The target was an archaeal DUF123 domain-containing protein, or possibly one domain of it.

Target sequence: MERGTYILILRVTKSRRVNVGSLGYVTLTPGYYFYVGSGKRGVNHRIRRHFARKKKPHWHIDYVTTASDVYPIGYLYVPLFVEEDLARCLSRNLSFLKGFGCSDSRAPSHMFYSDDLKRGLSAIKEALTTVVRKSLSRGETYAN

Starting binder sequence: MKKVKTIDGKELELKEDIDVDDGMIALVEAEDGSLVFIYKYNGKKYVADASDDSFDLEDFVFKPK

Predicted structure:
Amino acid sequence: MERGTYILILRVTKSRRVNVGSLGYVTLTPGYYFYVGSGKRGVNHRIRRHFARKKKPHWHIDYVTTASDVYPIGYLYVPLFVEEDLARCLSRNLSFLKGFGCSDSRAPSHMFYSDDLKRGLSAIKEALTTVVRKSLSRGETYAN
Amino acid sequence: MKKVKTIDGKELELKEDIDVDDGMIALVEAEDGSLVFIYKYNGKKYVADASDDSFDLEDFVFKPK
Repeated sequence: MERGTYILILRVTKSRRVNVGSLGYVTLTPGYYFYVGSGKRGVNHRIRRHFARKKKPHWHIDYVTTASDVYPIGYLYVPLFVEEDLARCLSRNLSFLKGFGCSDSRAPSHMFYSDDLKRGLSAIKEALTTVVRKSLSRGETYAN
Repeated sequence: MKKVKTIDGKELELKEDIDVDDGMIALVEAEDGSLVFIYKYNGKKYVADASDDSFDLEDFVFKPK
């Protein structure tokens, strides 16, 4: 069971206004969204849930992944618990949905946006490698 | 997949043996301290040094099979 942090990649093909529970209505713009999450009991269970079209919403992300014209297309995984650090780092470099996924986080969001996939993934690569190197330099142990 | 060869020909030993699925890209540390991405393309697993400037994540997440 692989534990740690993941970044879910979503493709949005049409503008959508989505009711995201306690967050209220959110407008999803065509392009790419990057959701930062953790799997303390396993990332694979979380990812499988995110790819499922039918589920009873529990988290903010559930309202988005069940919306029309929103398609999970892949994810990045790291075997470290760096969710908040990663979200904080990304918030300096990408547009984000304020307050999304932040109930127990000091980051301004865990959902990031780019209209260009390459630019978005470049920001992700830079943030992820930076945060992972910092975590390892502090002696933090692998999640598994 | 502990002993691996990167797409640029570098031989490394990974600290973690991680199975990757279609649509998954993992970032892990090699024994020499370098970071590598592990991904699957057309049913085959590949490893790219994270510092390799020619490596582009878009090419591996969205490439047609």

All structures and binding outcomes here were predicted by computation, and none was measured in an experiment.

## Design 1

The binder first received I25V/S51D. Its strand residue Ile25 had formed backbone hydrogen bonds with target Tyr75 and Tyr77, while Ser51, in a loop, had no lasting contact. The design was predicted to underperform the start, which was retained. Asp51 formed a salt bridge with target Arg133 and Val25 touched target Leu76, but both backbone bonds to Tyr75, from binder positions 23 and 25, disappeared. Weaker strand pairing may have outweighed the gains.

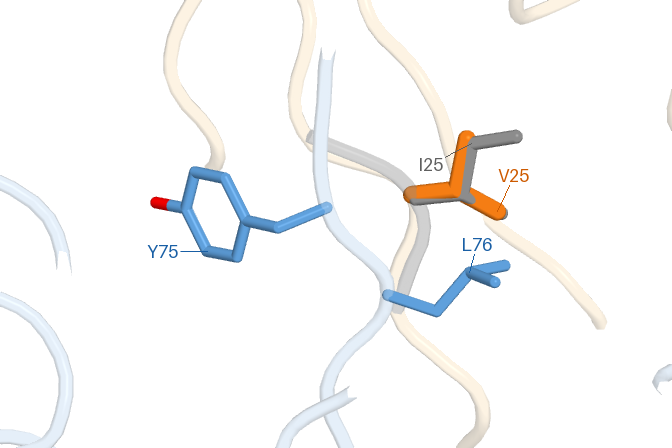
I25V beside Tyr75 and Leu76, with the old side chain gray, the new one orange and target residues blue. The close-ups each come from a single predicted structure, whose polar contacts are dashed; the discussion ignores those that don't recur across predictions.

## Design 2

A26V/L57V altered strand residue Ala26, which grazed target Tyr77, and helix residue Leu57, which rested against target Leu121 and Lys125. Predicted binding was severely impaired. No reliable complex emerged, so new contacts could not be read. Valine is shorter than leucine and less suited to helices, which may have mattered at 57.

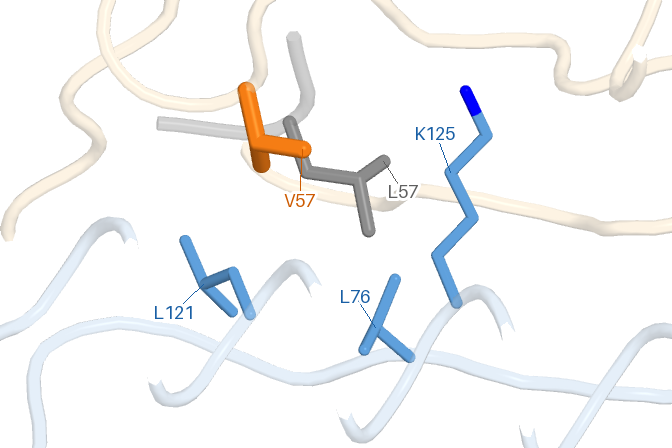
L57V with target Leu76, Leu121 and Lys125.

## Design 3

Next came E16R/V61M. Loop residue Glu16 had only brushed target Tyr142 and Asn144, and helix residue Val61 had scarcely reached target Ile9 and Ile73. The pair pushed predicted binding upward and was carried forward. Arg16 formed a salt bridge with target Glu2, while Met61 settled against target Ile9, Ile73 and Gly74. Complementary charge and a longer hydrophobic side chain could each have helped.

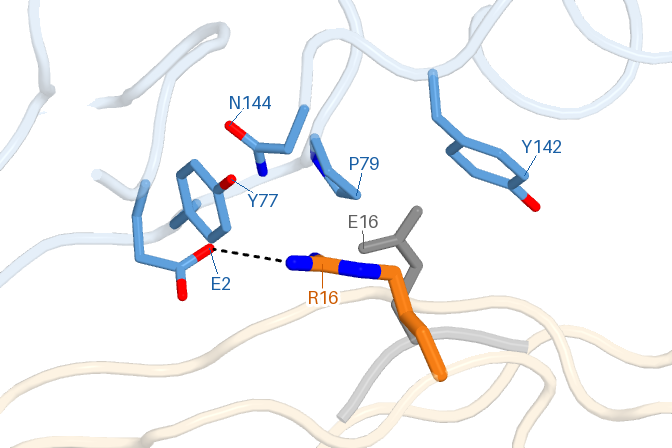
E16R with target Glu2, Tyr77, Pro79, Tyr142 and Asn144.

## Design 4

K15Q/E58K changed loop residue Lys15, at the fringe of target Tyr142, and helix residue Glu58, which lay against target Leu117 and Lys118. The prediction placed it far below the best design so far. Its position on the target was uncertain. A lysine beside target Lys118 could have been repelled, although K15Q may also have contributed.

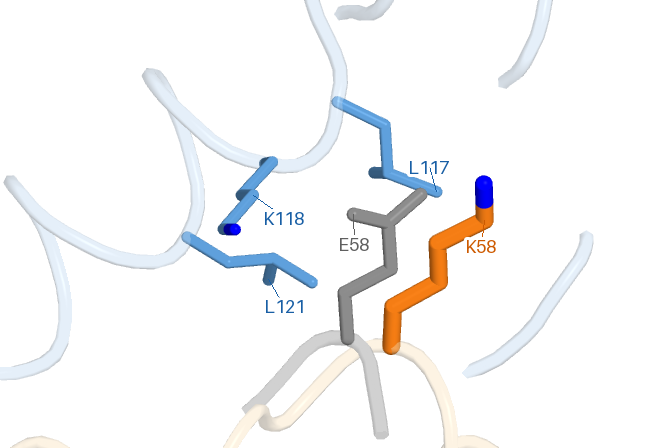
E58K with target Leu117, Lys118 and Leu121.

## Design 5

E58R/F62Y changed two helix residues: Glu58, against target Leu117 and Lys118, and Phe62, against Leu117. It was predicted to underperform the best design so far. Arg58 kept the same neighbours and Tyr62 shifted to target Ile73, but binder Asp56 lost its salt bridge to target Lys118, and two contacts with target Lys125 vanished. As in design 4, positive charge at 58 may have suited this lysine-bearing surface poorly.

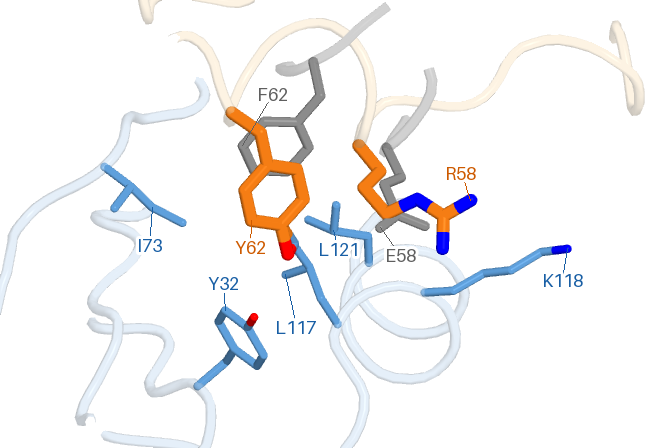
E58R/F62Y with target Tyr32, Ile73, Leu117, Lys118 and Leu121.

## Design 6

M24Y/L57S replaced strand residue Met24, which lay across target Tyr75 and Tyr77, and Leu57, which met target Leu121 and Lys125. Computed binding suffered greatly. No dependable arrangement was found. Serine, like valine earlier, probably left too little hydrophobic bulk at 57, and a rigid ring may have fitted less well at 24 than flexible methionine.

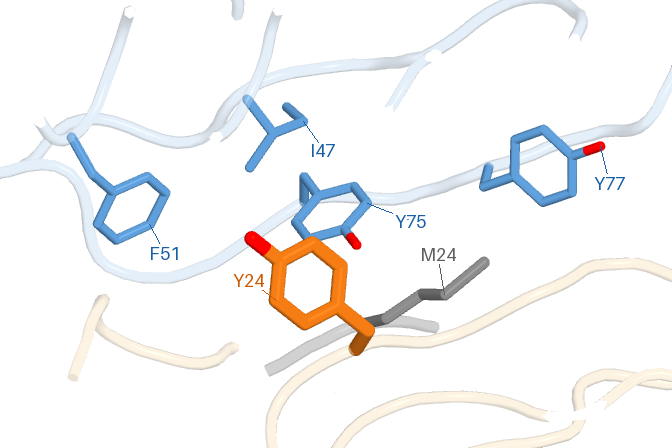
M24Y, laid onto the earlier design's pose, with target Ile47, Phe51, Tyr75 and Tyr77.

## Design 7

I25V/S51D returned, now on the binder carrying E16R/V61M. Here Ile25 paired with target Tyr75 and Tyr77 and touched Leu76, while Ser51 grazed target Arg133. Predicted binding rose, and both mutations were kept. Asp51 again bridged to Arg133, but this time Val25 preserved both backbone bonds. Binder Leu57 also gained target Leu76, and Phe62 regained target Ile73. The contrast with design 1 suggested that the pair helped when strand pairing survived; a mutation's effect can depend on its background.

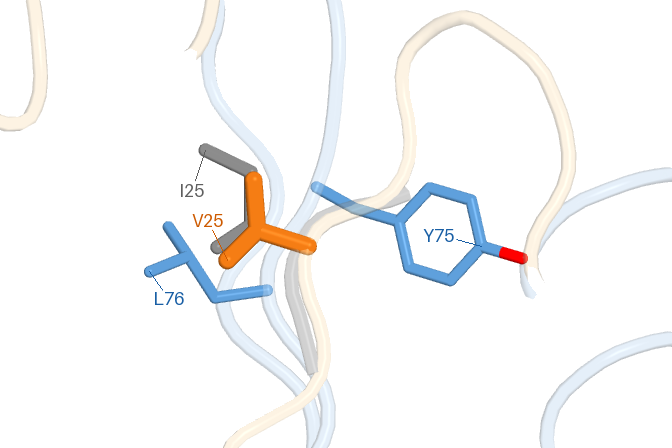
I25V with target Tyr75 and Leu76.

## Design 8

In L27V/F55E, strand residue Leu27 had bonded to the backbone of target Tyr77 and nestled among Val78, Leu128, Thr129 and Val132. Loop residue Phe55 had touched and hydrogen-bonded to target Lys125. The model placed this design well below the best so far. Val27 merely grazed Val132, and Glu55 found no stable partner despite its negative charge. Leucine's reach into this largely hydrophobic patch was probably important.

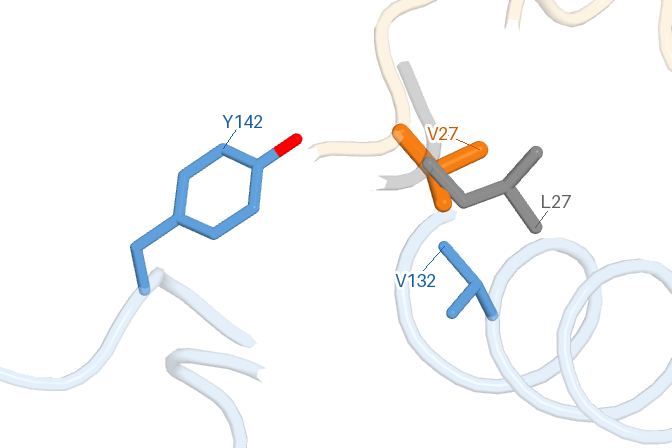
L27V with target Val132 and Tyr142, the old binder laid onto the new pose.

## Design 9

M24D/M61V replaced two methionines: Met24, against target Tyr75 and Tyr77, and Met61, against target Ile9. It was predicted to perform far worse than the best design so far. The binder could not be placed reliably. Aspartate offers little nonpolar surface to aromatic rings, and valine at 61 had earlier hardly reached the target, so either could have been responsible.

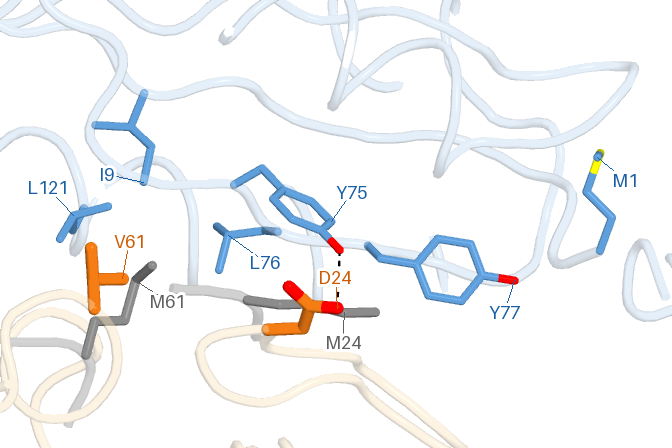
M24D/M61V with target Met1, Ile9, Tyr75, Leu76, Tyr77 and Leu121.

## Design 10

L27R/F62L altered Leu27, bonded to target Tyr77 and seated in the patch around Leu128 and Val132, and Phe62, which touched target Ile73, Leu117 and Leu121. Expected binding was heavily impaired. No trustworthy complex resulted. Burying arginine's charge would be costly, so this and design 8 together suggested that position 27 needed both length and hydrophobicity. The smaller Leu62 may have added to the loss.

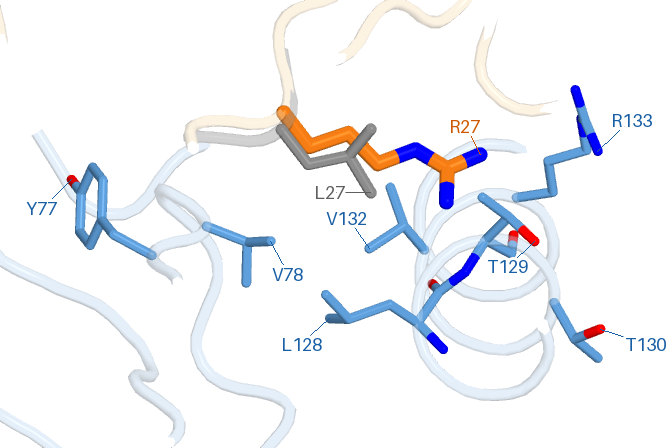
L27R, laid onto the earlier design's pose, with target Tyr77, Val78, Leu128, Thr129, Val132 and Arg133.

## Design 11

A26P/L35T changed residues in neighbouring strands: Ala26, lightly touching target Tyr77, and Leu35, resting on target Val132 and Arg133. These mutations drove predicted binding sharply downward. Pro26 contacted Tyr77 and Thr35 hydrogen-bonded to Arg133, but the Val132 contact went, as did binder Glu29's bond to target Tyr142. Proline lacks a backbone NH and may have distorted the sheet, while threonine offered less hydrophobic surface.

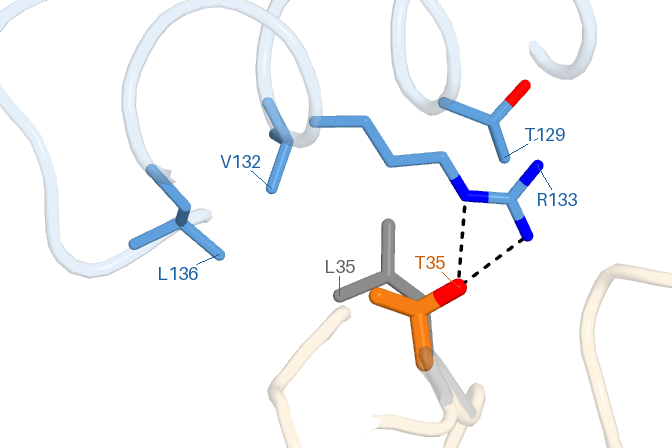
L35T with target Thr129, Val132, Arg133 and Leu136.

## Design 12

E29L/D56E followed. Strand residue Glu29 had touched target Leu136 and hydrogen-bonded to Tyr142, and loop residue Asp56 had formed a salt bridge with target Lys118. The prediction ranked it far beneath the best design so far. Leu29 contacted both former partners but bonded to Tyr142 through its backbone. Glu56 touched Lys118 without the salt bridge. Both polar interactions may have depended on the original side chains; preserving charge did not preserve geometry at 56.

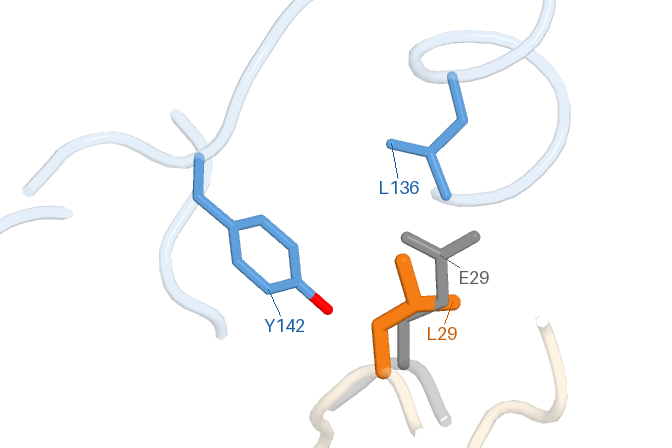
E29L with target Leu136 and Tyr142.

## Design 13

E29R/L35Q replaced Glu29, the partner of target Leu136 and Tyr142, and Leu35, the partner of target Val132 and Arg133. It was predicted to fall far short of the best design so far. The complex was too uncertain to interpret. Arginine, like leucine, lacks glutamate's hydrogen-bond-accepting carboxylate, and glutamine, like threonine, probably made a poor neighbour for Val132.

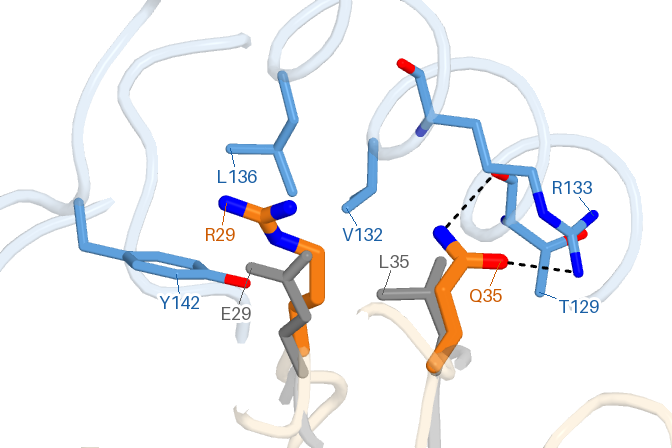
E29R/L35Q with target Thr129, Val132, Arg133, Leu136 and Tyr142.

## Design 14

Y39K/D53P changed strand residue Tyr39 and loop residue Asp53, neither of which consistently touched the target. Predicted binding was enhanced, and both mutations were carried forward. The new residues made no lasting contacts either. Elsewhere, binder Arg16 reached target Asn144, Asp19's backbone bonded to target Glu2, and Ala50 replaced Phe55 as the backbone partner of target Lys125. Proline may have stiffened its loop, but the contacts did not establish a cause.

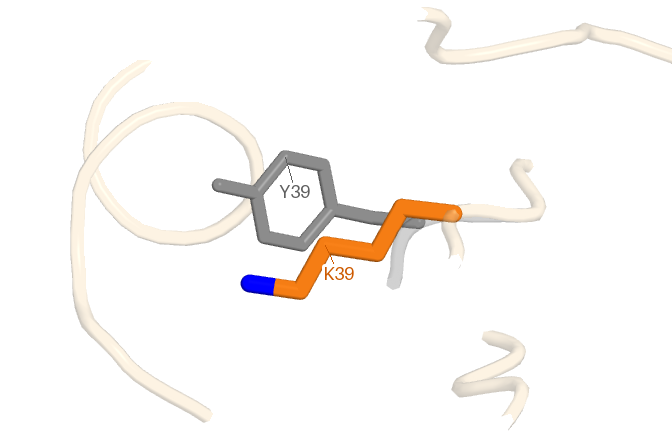
Y39K, with no target residue close enough to be drawn.

## Design 15

M24P/E29V altered both ends of the pairing strand: Met24, against target Tyr75 and Tyr77, and Glu29, which met target Leu136 and Tyr142. Modelled binding dropped steeply. Pro24 retained only Tyr75, and binder Ile18 also lost Tyr77. Val29 behaved like Leu29, touching both partners and bonding through its backbone. Again, hydrophobic contact at 29 seemed a poor substitute for the carboxylate.

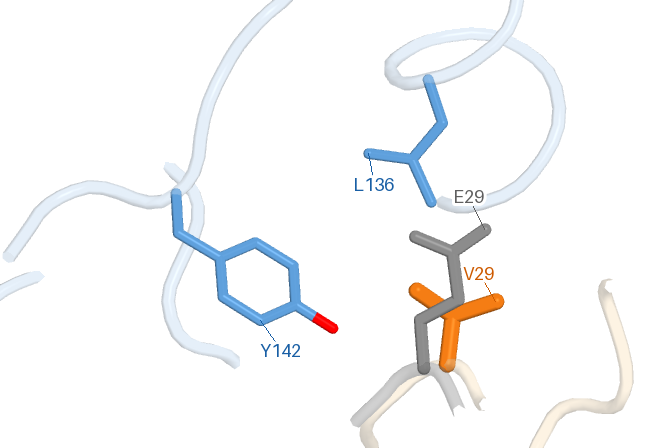
E29V with target Leu136 and Tyr142.

## Design 16

M24P/Y41L changed Met24, against the same two target tyrosines, and strand residue Tyr41, which had no persistent target contact. The prediction placed it below the best design so far. Leu41 stayed out of contact, Pro24 again lost target Tyr77, and binder Gly23 lost its backbone bond to target Tyr75. Proline probably both reached less far and disturbed the strand. The larger drop in design 15 hinted at an additional cost from E29V.

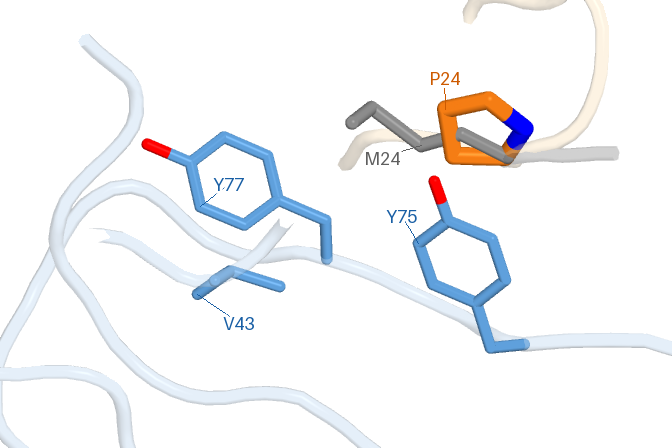
M24P with target Val43, Tyr75 and Tyr77.

## What the predictions favored

The overall best was design 14, carrying E16R/I25V/Y39K/S51D/D53P/V61M. It was predicted to bind far better than the start, with a confidently modelled interface.

Final binder sequence: MKKVKTIDGKELELKRDIDVDDGMVALVEAEDGSLVFIKKYNGKKYVADADDPSFDLEDFMFKPK

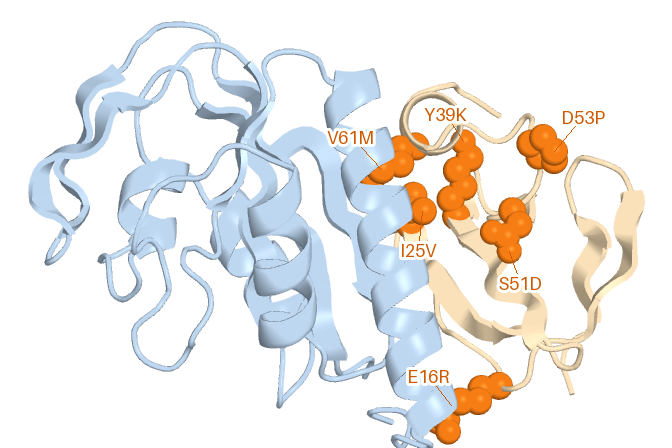
The whole final complex, with the target pale blue, the binder pale orange and side chains that differ from the start as orange spheres.

Mutations always came in pairs, so preferences at single positions remained inferences. The predictions favored an intact binder strand, with Gly23, Val25 and Leu27 pairing through their backbones with target Tyr75 and Tyr77. Hydrophobic side chains with sufficient reach surrounded it: flexible Met24 across those tyrosines, Leu27 and Leu35 against the target helix bearing Val132, and Leu57, Met61 and Phe62 over target Ile9, Ile73, Leu76, Leu117 and Leu121.

Around these, the predictions favored acidic binder residues: Asp51 facing target Arg133, Asp56, Glu58 and Asp59 facing target Lys118, and Glu29 bonding to target Tyr142. Arg16 lay against target Tyr142 and Asn144 in the final model. The predictions disfavored proline in the pairing strand, shorter or polar replacements for the interface leucines, any tested substitute for Met24 or Glu29, and positive charge at binder position 58.